The target is a RICIN domain-containing protein from Actinomycetes.

Target sequence: MEPTRTRKTFSGLAAAAAVCGLGLAGGSPAAAAVPPSPQIIYEQVVNLHSGKCLEVAGGSQANGARVQQYSCNGTVAQQWNKRPTSDGYFQLVVASSGKCLEIANASQANNYRAQQNPCGSGYHQQFAQLPSGVPGYPFIVARHSGKGLTILSESLLNGAQIVQYDTGDDGPDTLHAGDWQFR

Starting minibinder: DREFEDAFMEVLADLFDEVAEEGKLSYEQVKKLYNKMEDKMEEMIKNGEVGEDWKEKFKEKFEEVKEEVKKE

Structure prediction before any mutation:
């Protein structure tokens, strides 16, 4: 019997600052409409089990700041850009800092924490979506370890940390704590 | 109260990083330990046990429960 607790968000900075690409100025006669620059798309990453959002704790700018779940509140700390790599994976770039989601220290261990750090080329900052059996709610699997992002111990609390864990039959949570939706 | 909840969750996260680095507990043992510590945190907040030595008391309880789950 697990208590359901919802923590209130930090004081509400609910401003969603859209990042817009600037169009190129046309120097040609009667310049054709320049196609808009690709825009950076930010999405919430929502857990099926808890209904909470992937978030950098406290909107921190610090390298190594923990990634946790928190009630969805629309802040830039909960806005993630899925940035493709050239070989079929993606990074998750948080709007608050411009840093990448990673598994700390490229750990191979179950329950090892997720954090933000400057974006680089390490496979511990690269992820793939794999079918979970729930349409629209894939596993998000770290490239370096093959493990899925999940909520430590299937917690329902605000502030519970995000960790990696095996996705196989021997370890799967039946509560879908490893199933995520991009919104 | 929001400050205290956030501070508790930070301490909890640090403790469970150590558990993960050690790699000694099963999935079920970690889950049992975590759930008991969440309950203890709620109890301490509800009872106003958030004085100057709350971190030490919380960590003491953590070690006590950790030893309990290792036996079961």
């Amino acid at each position: 019997m697990e208590p359901t607790r919802t923590r209130k968000t930090f004081s509400g900075l609910a401003a969603a600052a859209a990042v817009c690409g600037l169009g190129l100025a046309g120097g040609s006669p009667a310049a054709a409409a320049v196609p808009p620059s690709p825009q950076i798309i930010y999405e919430q990453v929502v857990n099926l089990h808890s209904g909470k959002c992937l978030e950098v704790a406290g909107g921190s700018q610090a390298n190594g700041a923990r990634v946790q779940q928190y009630s969805c509140n629309g802040t830039v700390a909960q806005q993630w850009n899925k940035r493709p790599t050239s070989d079929g994976y993606f990074q998750l770039v948080v709007a608050s800092s411009g840093k990448c989601l990673e598994i700390a220290n490229a750990s191979q261990a179950n329950n090892y924490r997720a954090q933000q750090n400057p974006c680089g080329s390490g496979y511990h900052q690269q992820f793939a979506q794999l079918p979970s059996g729930v349409p629209g709610y894939p596993f998000i699997v770290a490239r370096h370890s093959g493990k899925g992002l999940t909520i430590l111990s299937e917690s329902l609390l605000n502030g519970a940390q995000i960790v990696q864990y095996d996705t196989g039959d021997d370890g799967p949570d039946t509560l879908h704590a490893g199933d995520w939706q991009f919104r | 109260d929001r400050e205290f909840e956030d501070a508790f969750m930070e301490v909890l996260a640090d403790l469970f990083d150590e558990v993960a680095e050690e790699g000694k507990l099963s999935y079920e043992q970690v889950k049992k330990l975590y759930n008991k510590m969440e309950d203890k945190m709620e109890e301490m907040i509800k009872n106003g046990e958030v004085g100057e030595d709350w971190k030490e008391k919380f960590k003491e309880k953590f070690e006590e429960v950790k030893e309990e789950v290792k036996k079961e």

All structures and binding effects here come from computation rather than measurement.

## Candidate 1

What does Tyr27Ile + Glu42Ile do to the starting binder?

Result: It makes a poorer predicted binder. In the binder's second helix, Ile27 keeps tyrosine's contact with target Tyr165 and adds Pro172, but cannot hydrogen-bond to target Glu154. Position 42 makes no lasting contact either way, so the missing bond is a plausible cause. The starting design remains the parent.

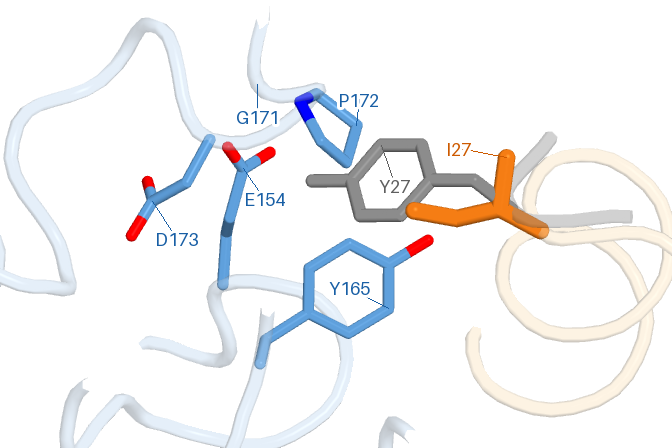
Tyr27Ile near target Glu154, Tyr165 and Pro172, with the old side chain gray, the new one orange and target residues blue. Each close-up shows one of several predicted models, with close polar atoms joined by dashes; a bond that most other predictions lack is treated as absent in the text.

## Candidate 2

How does Lys31Pro + Glu42Leu fare?

Result: The pair is predicted to be very harmful. The parent's Lys31 rests against target Ser153 and forms a salt bridge with Glu154, whereas the mutant cannot be placed reliably. Proline removes the charge and probably distorts the second helix.

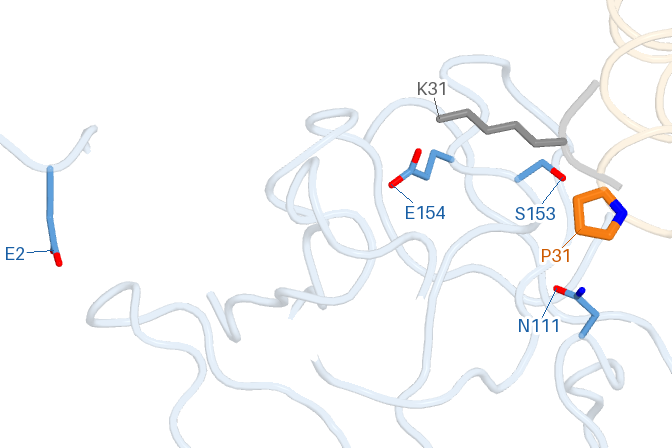
Lys31Pro beside target Ser153 and Glu154.

## Candidate 3

What follows from Asp14Glu + Phe16Val, in the first helix?

Result: This is a much poorer predicted binder. Despite keeping its charge, binder Glu14 loses the salt bridge to target Arg66. Val16 still meets target Leu152, with less hydrophobic surface to offer. Either change could be responsible, and a new hydrogen bond from binder Arg2 to target Tyr70 does not compensate.

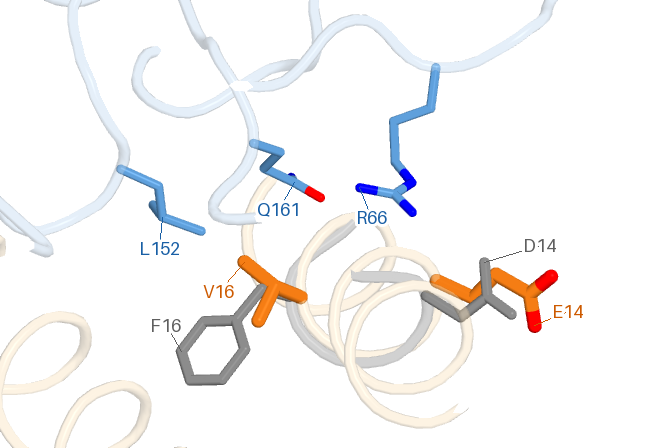
Asp14Glu + Phe16Val with target Arg66, Leu152 and Gln161.

## Candidate 4

How does Glu5Tyr + Ala20Leu compare with the parent?

Result: Predicted binding is far poorer. Binder Tyr5 gains a hydrogen bond to the backbone of target Asn158. Ala20 lay against target Asn111 and Tyr112, while leucine trades Tyr112 for Leu152, suggesting that a larger side chain fits badly here.

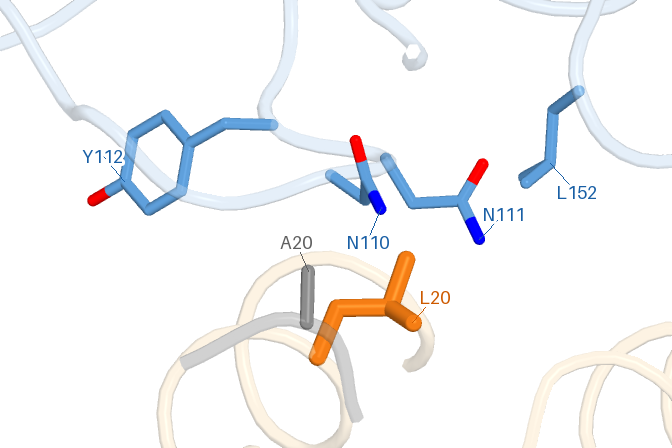
Ala20Leu among target Asn111, Tyr112 and Leu152.

## Candidate 5

What happens with Glu5Pro + Glu21Pro?

Result: A much poorer predicted binder emerges, with no dependable bound structure. The parent's Glu21 leans on target Tyr112 and hydrogen-bonds to it. Prolines lack the backbone hydrogen that holds helical turns together, so these two likely disrupt the first helix.

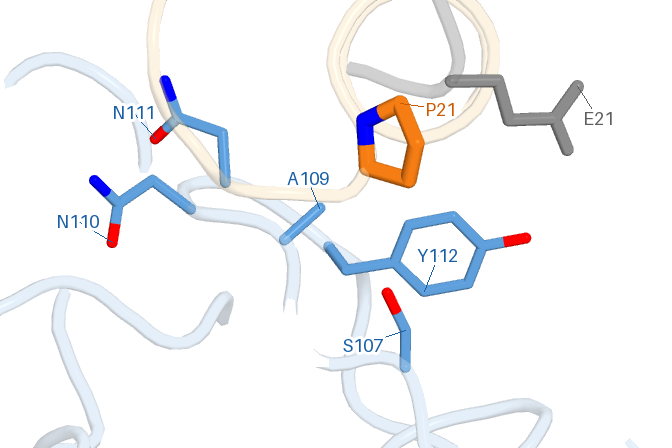
Glu21Pro, overlaid on the parent's pose, near target Asn111 and Tyr112.

## Candidate 6

What is the effect of Tyr27Leu + Asn35Pro?

Result: It is predicted to be very harmful, and the binder's placement becomes uncertain. Leucine cannot reproduce Tyr27's hydrogen bond to target Glu154. Binder Asn35 only grazed target Ser153, so any damage from proline is probably to the helix itself.

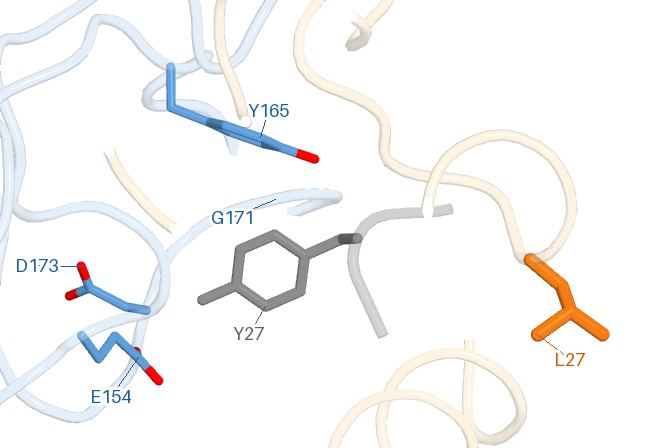
Tyr27Leu, overlaid on the parent's pose, near target Glu154 and Tyr165.

## Candidate 7

How does Arg2Glu + Glu5Gln fare?

Result: This is a better predicted binder and becomes the parent. Binder Glu2 hydrogen-bonds to target Tyr70, which arginine only brushed. Gln5 bonds to the backbone of target Asn158, perhaps because its amide can donate a hydrogen bond where glutamate cannot. Together they may secure the start of the first helix.

Nearby contacts shift too. Binder Glu10 pairs with target Arg66, while binder Asp14 and the Ala13 backbone engage target Arg113. Binder Asp14 and Asp17 lose their bridges to Arg66, and Asp17 its bond to target Gln161.

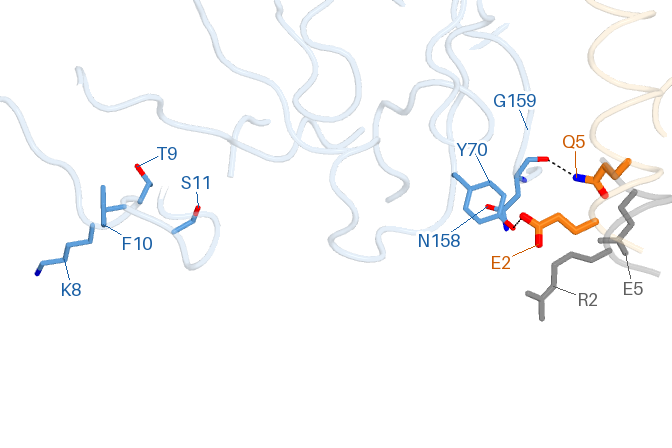
Arg2Glu + Glu5Gln with target Tyr70, Asn158 and Gly159.

## Candidate 8

What does Glu28Lys + Asn35Tyr do to the new parent?

Result: The pair is predicted to be helpful and is carried forward. Binder Tyr35, longer than asparagine, hydrogen-bonds to the target backbone at Ser153 and Glu154. Position 28 has no stable contact before or after, making tyrosine the likelier contributor, though neither mutation is tested alone.

Elsewhere, binder Asp6 gains a hydrogen bond and packing with target Tyr70, and binder Ala13 meets target Gln161. The recently gained bonds from binder Glu10, Ala13 and Asp14 disappear.

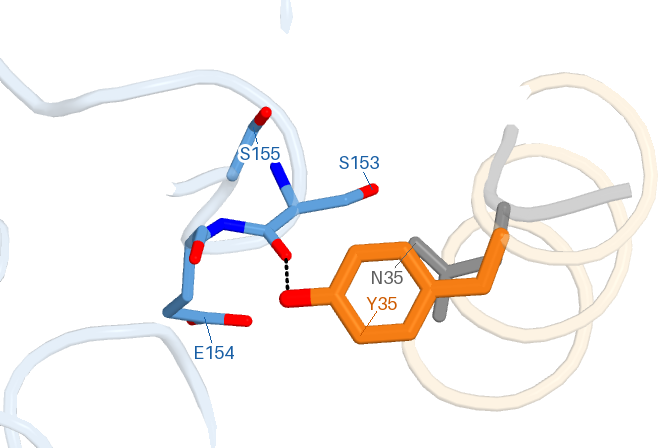
Asn35Tyr beside target Ser153, Glu154 and Ser155.

## Candidate 9

What follows from Asp6Gln + Glu38Asn?

Result: The candidate is a much poorer predicted binder. Binder position 6 loses its hydrogen bond to target Tyr70, while position 38 loses its bond to target Ser155 and most of its contact with Leu157. Binder Tyr34 picks up a bond to Ser155, apparently too little to replace the two acids.

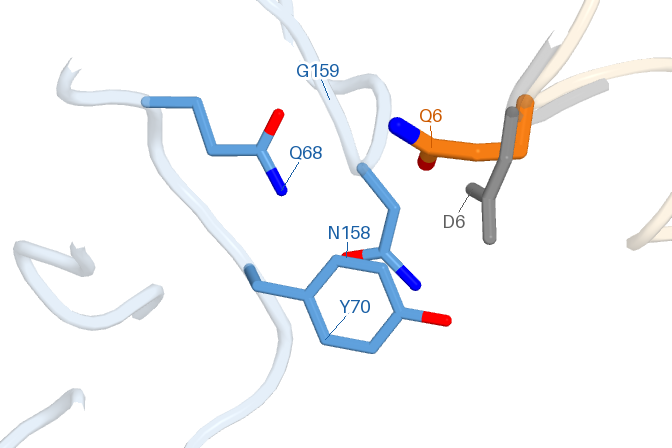
Asp6Gln near target Gln68, Tyr70 and Gly159.

## Candidate 10

How does Ala20Tyr + Glu21Gln compare?

Result: These mutations are predicted to be very harmful, although binder Asp17 regains its bond to target Gln161. Like leucine earlier, Tyr20 contacts target Leu152 instead of Tyr112, and binder Gln21 loses the hydrogen bond to that tyrosine. Bulk at position 20 may hold the helix away from this loop.

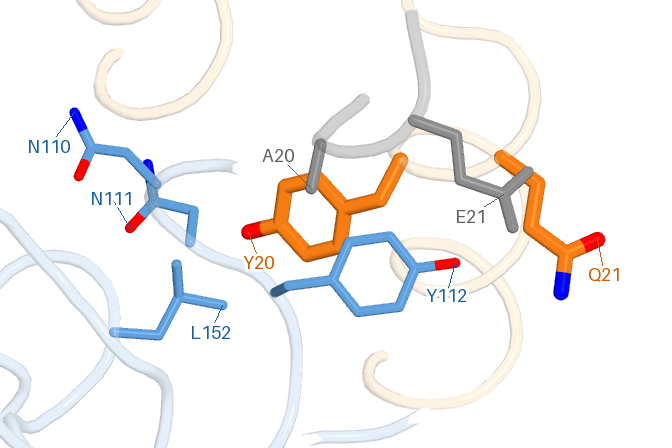
Ala20Tyr + Glu21Gln with target Asn111, Tyr112 and Leu152.

## Candidate 11

What happens with Gln5Glu + Tyr35Asp?

Result: Predicted binding is poorer. Both positions lose their hydrogen bonds to the target backbone, consistent with carboxylates being unable to donate them. Binder Lys31 gains a bond to the backbone of target Ser153, but packing against target Tyr70 and Gln161 is lost.

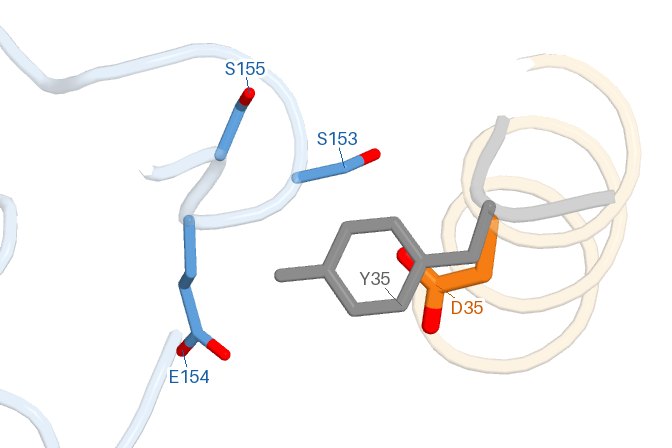
Tyr35Asp beside target Ser153, Glu154 and Ser155.

## Candidate 12

What is the effect of Lys31Leu + Glu38His?

Result: It yields a far poorer predicted binder. The new side chains still touch target Ser153 and Leu157, but the salt bridge to Glu154 and hydrogen bond to Ser155 vanish, suggesting that packing alone is insufficient. Binder Asp6 and Met9 also release target Tyr70 and Leu157, respectively. Added salt bridges to target Arg66 and Arg113 do not offset the losses.

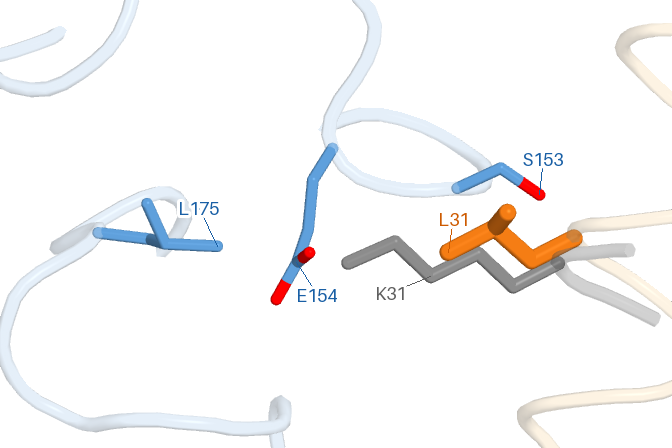
Lys31Leu near target Ser153, Glu154 and Leu175.

## Candidate 13

How does Asp6Ser + Tyr35Phe fare?

Result: The combination is predicted to be very harmful, leaving no trustworthy model of the complex. Phenylalanine lacks the hydroxyl that bonded to target Ser153 and Glu154, and serine may be too short to reach target Tyr70. Earlier parents docked without Tyr35, so its hydroxyl may not be the whole explanation.

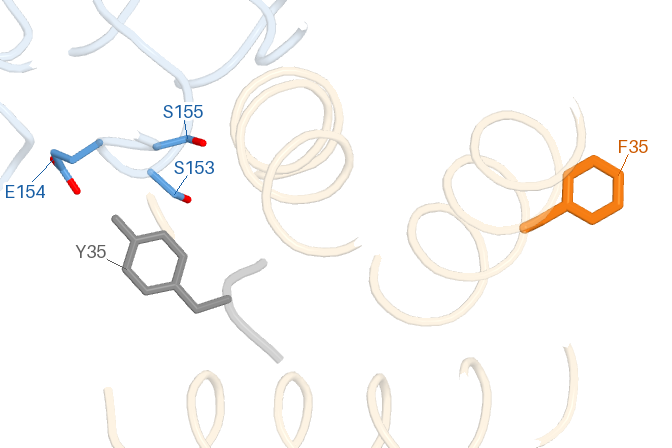
Tyr35Phe, overlaid on the parent's pose, beside target Ser153 and Glu154.

## Candidate 14

What does Phe16Gln + Lys31Thr do?

Result: This is a much poorer predicted binder, whose position on the target is unresolved. Glutamine puts a polar group where binder Phe16 covered target Leu152, and threonine cannot form Lys31's salt bridge to target Glu154. Either loss could matter.

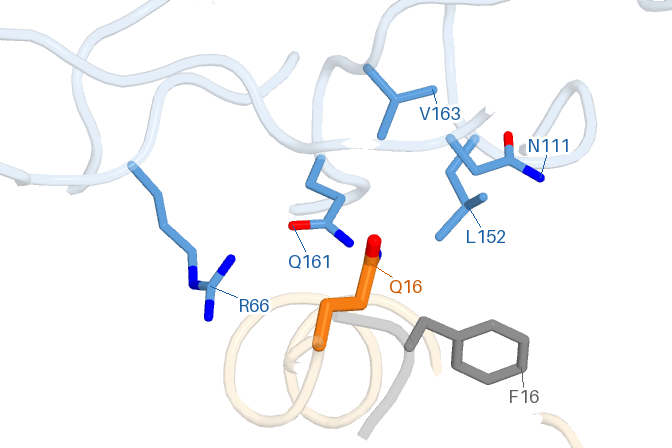
Phe16Gln, overlaid on the parent's pose, near target Leu152, Gln161 and Val163.

## Candidate 15

What follows from Asp6Leu + Tyr27Phe?

Result: The pair is predicted to be very harmful, and no convincing bound arrangement appears. Both replacements remove hydrogen-bonding groups, those serving target Tyr70 and Glu154. Keeping an aromatic ring at binder position 27 does not rescue the pair.

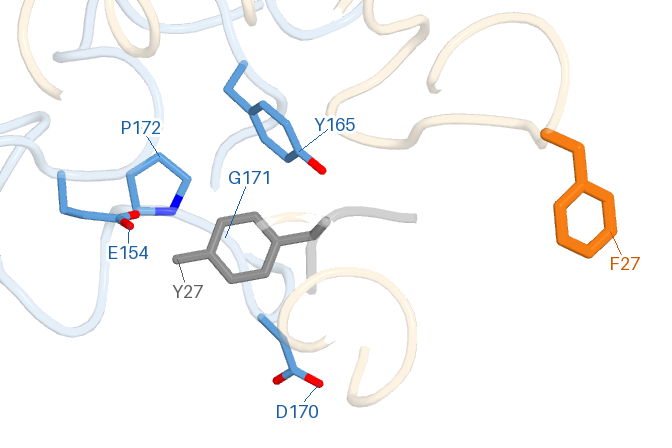
Tyr27Phe, overlaid on the parent's pose, near target Glu154, Tyr165 and Gly171.

## What the target favors

Candidate 8, carrying Arg2Glu + Glu5Gln + Glu28Lys + Asn35Tyr, is the best design. It is a far better predicted binder than the start, with a confidently modelled interface.

Final sequence: DEEFQDAFMEVLADLFDEVAEEGKLSYKQVKKLYYKMEDKMEEMIKNGEVGEDWKEKFKEKFEEVKEEVKKE

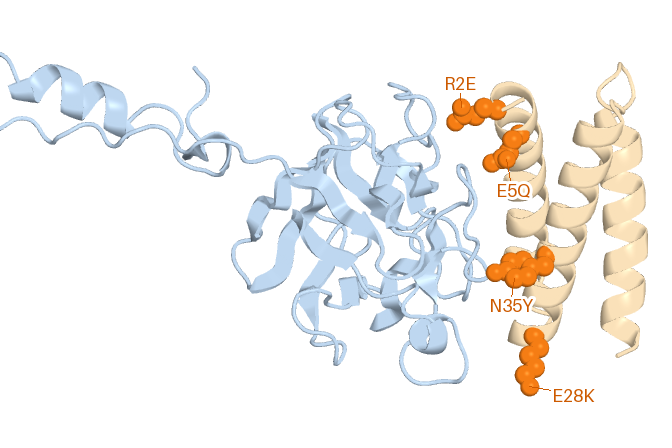
The final complex, with the target pale blue, the binder pale orange and side chains changed from the start as orange spheres.

Along the binder's first helix, the predictions favor acids at positions 2 and 6 for target Tyr70, and glutamine at 5 for the backbone of target Asn158. Hydrophobic Met9 lies against target Leu157, Gly159 and Ala160, and binder Phe16 against target Leu152. In the final model, binder Asp14 and Asp17 both pair with target Arg66, and Asp17 also with Arg113. A small residue at 20 and glutamate at 21 suit target Tyr112.

Along the second helix, they favor side chains that engage the target's Leu152 to Leu157 loop: hydrogen-bonding tyrosines at 27 and 35, a packing tyrosine at 34, lysine at 31 for target Glu154, and glutamate at 38 for target Ser155.

They disfavor prolines in either helix, bulk at position 20, a smaller or polar residue at 16, and removal of these polar partners. Because every candidate changes two residues, each single-position preference remains an inference.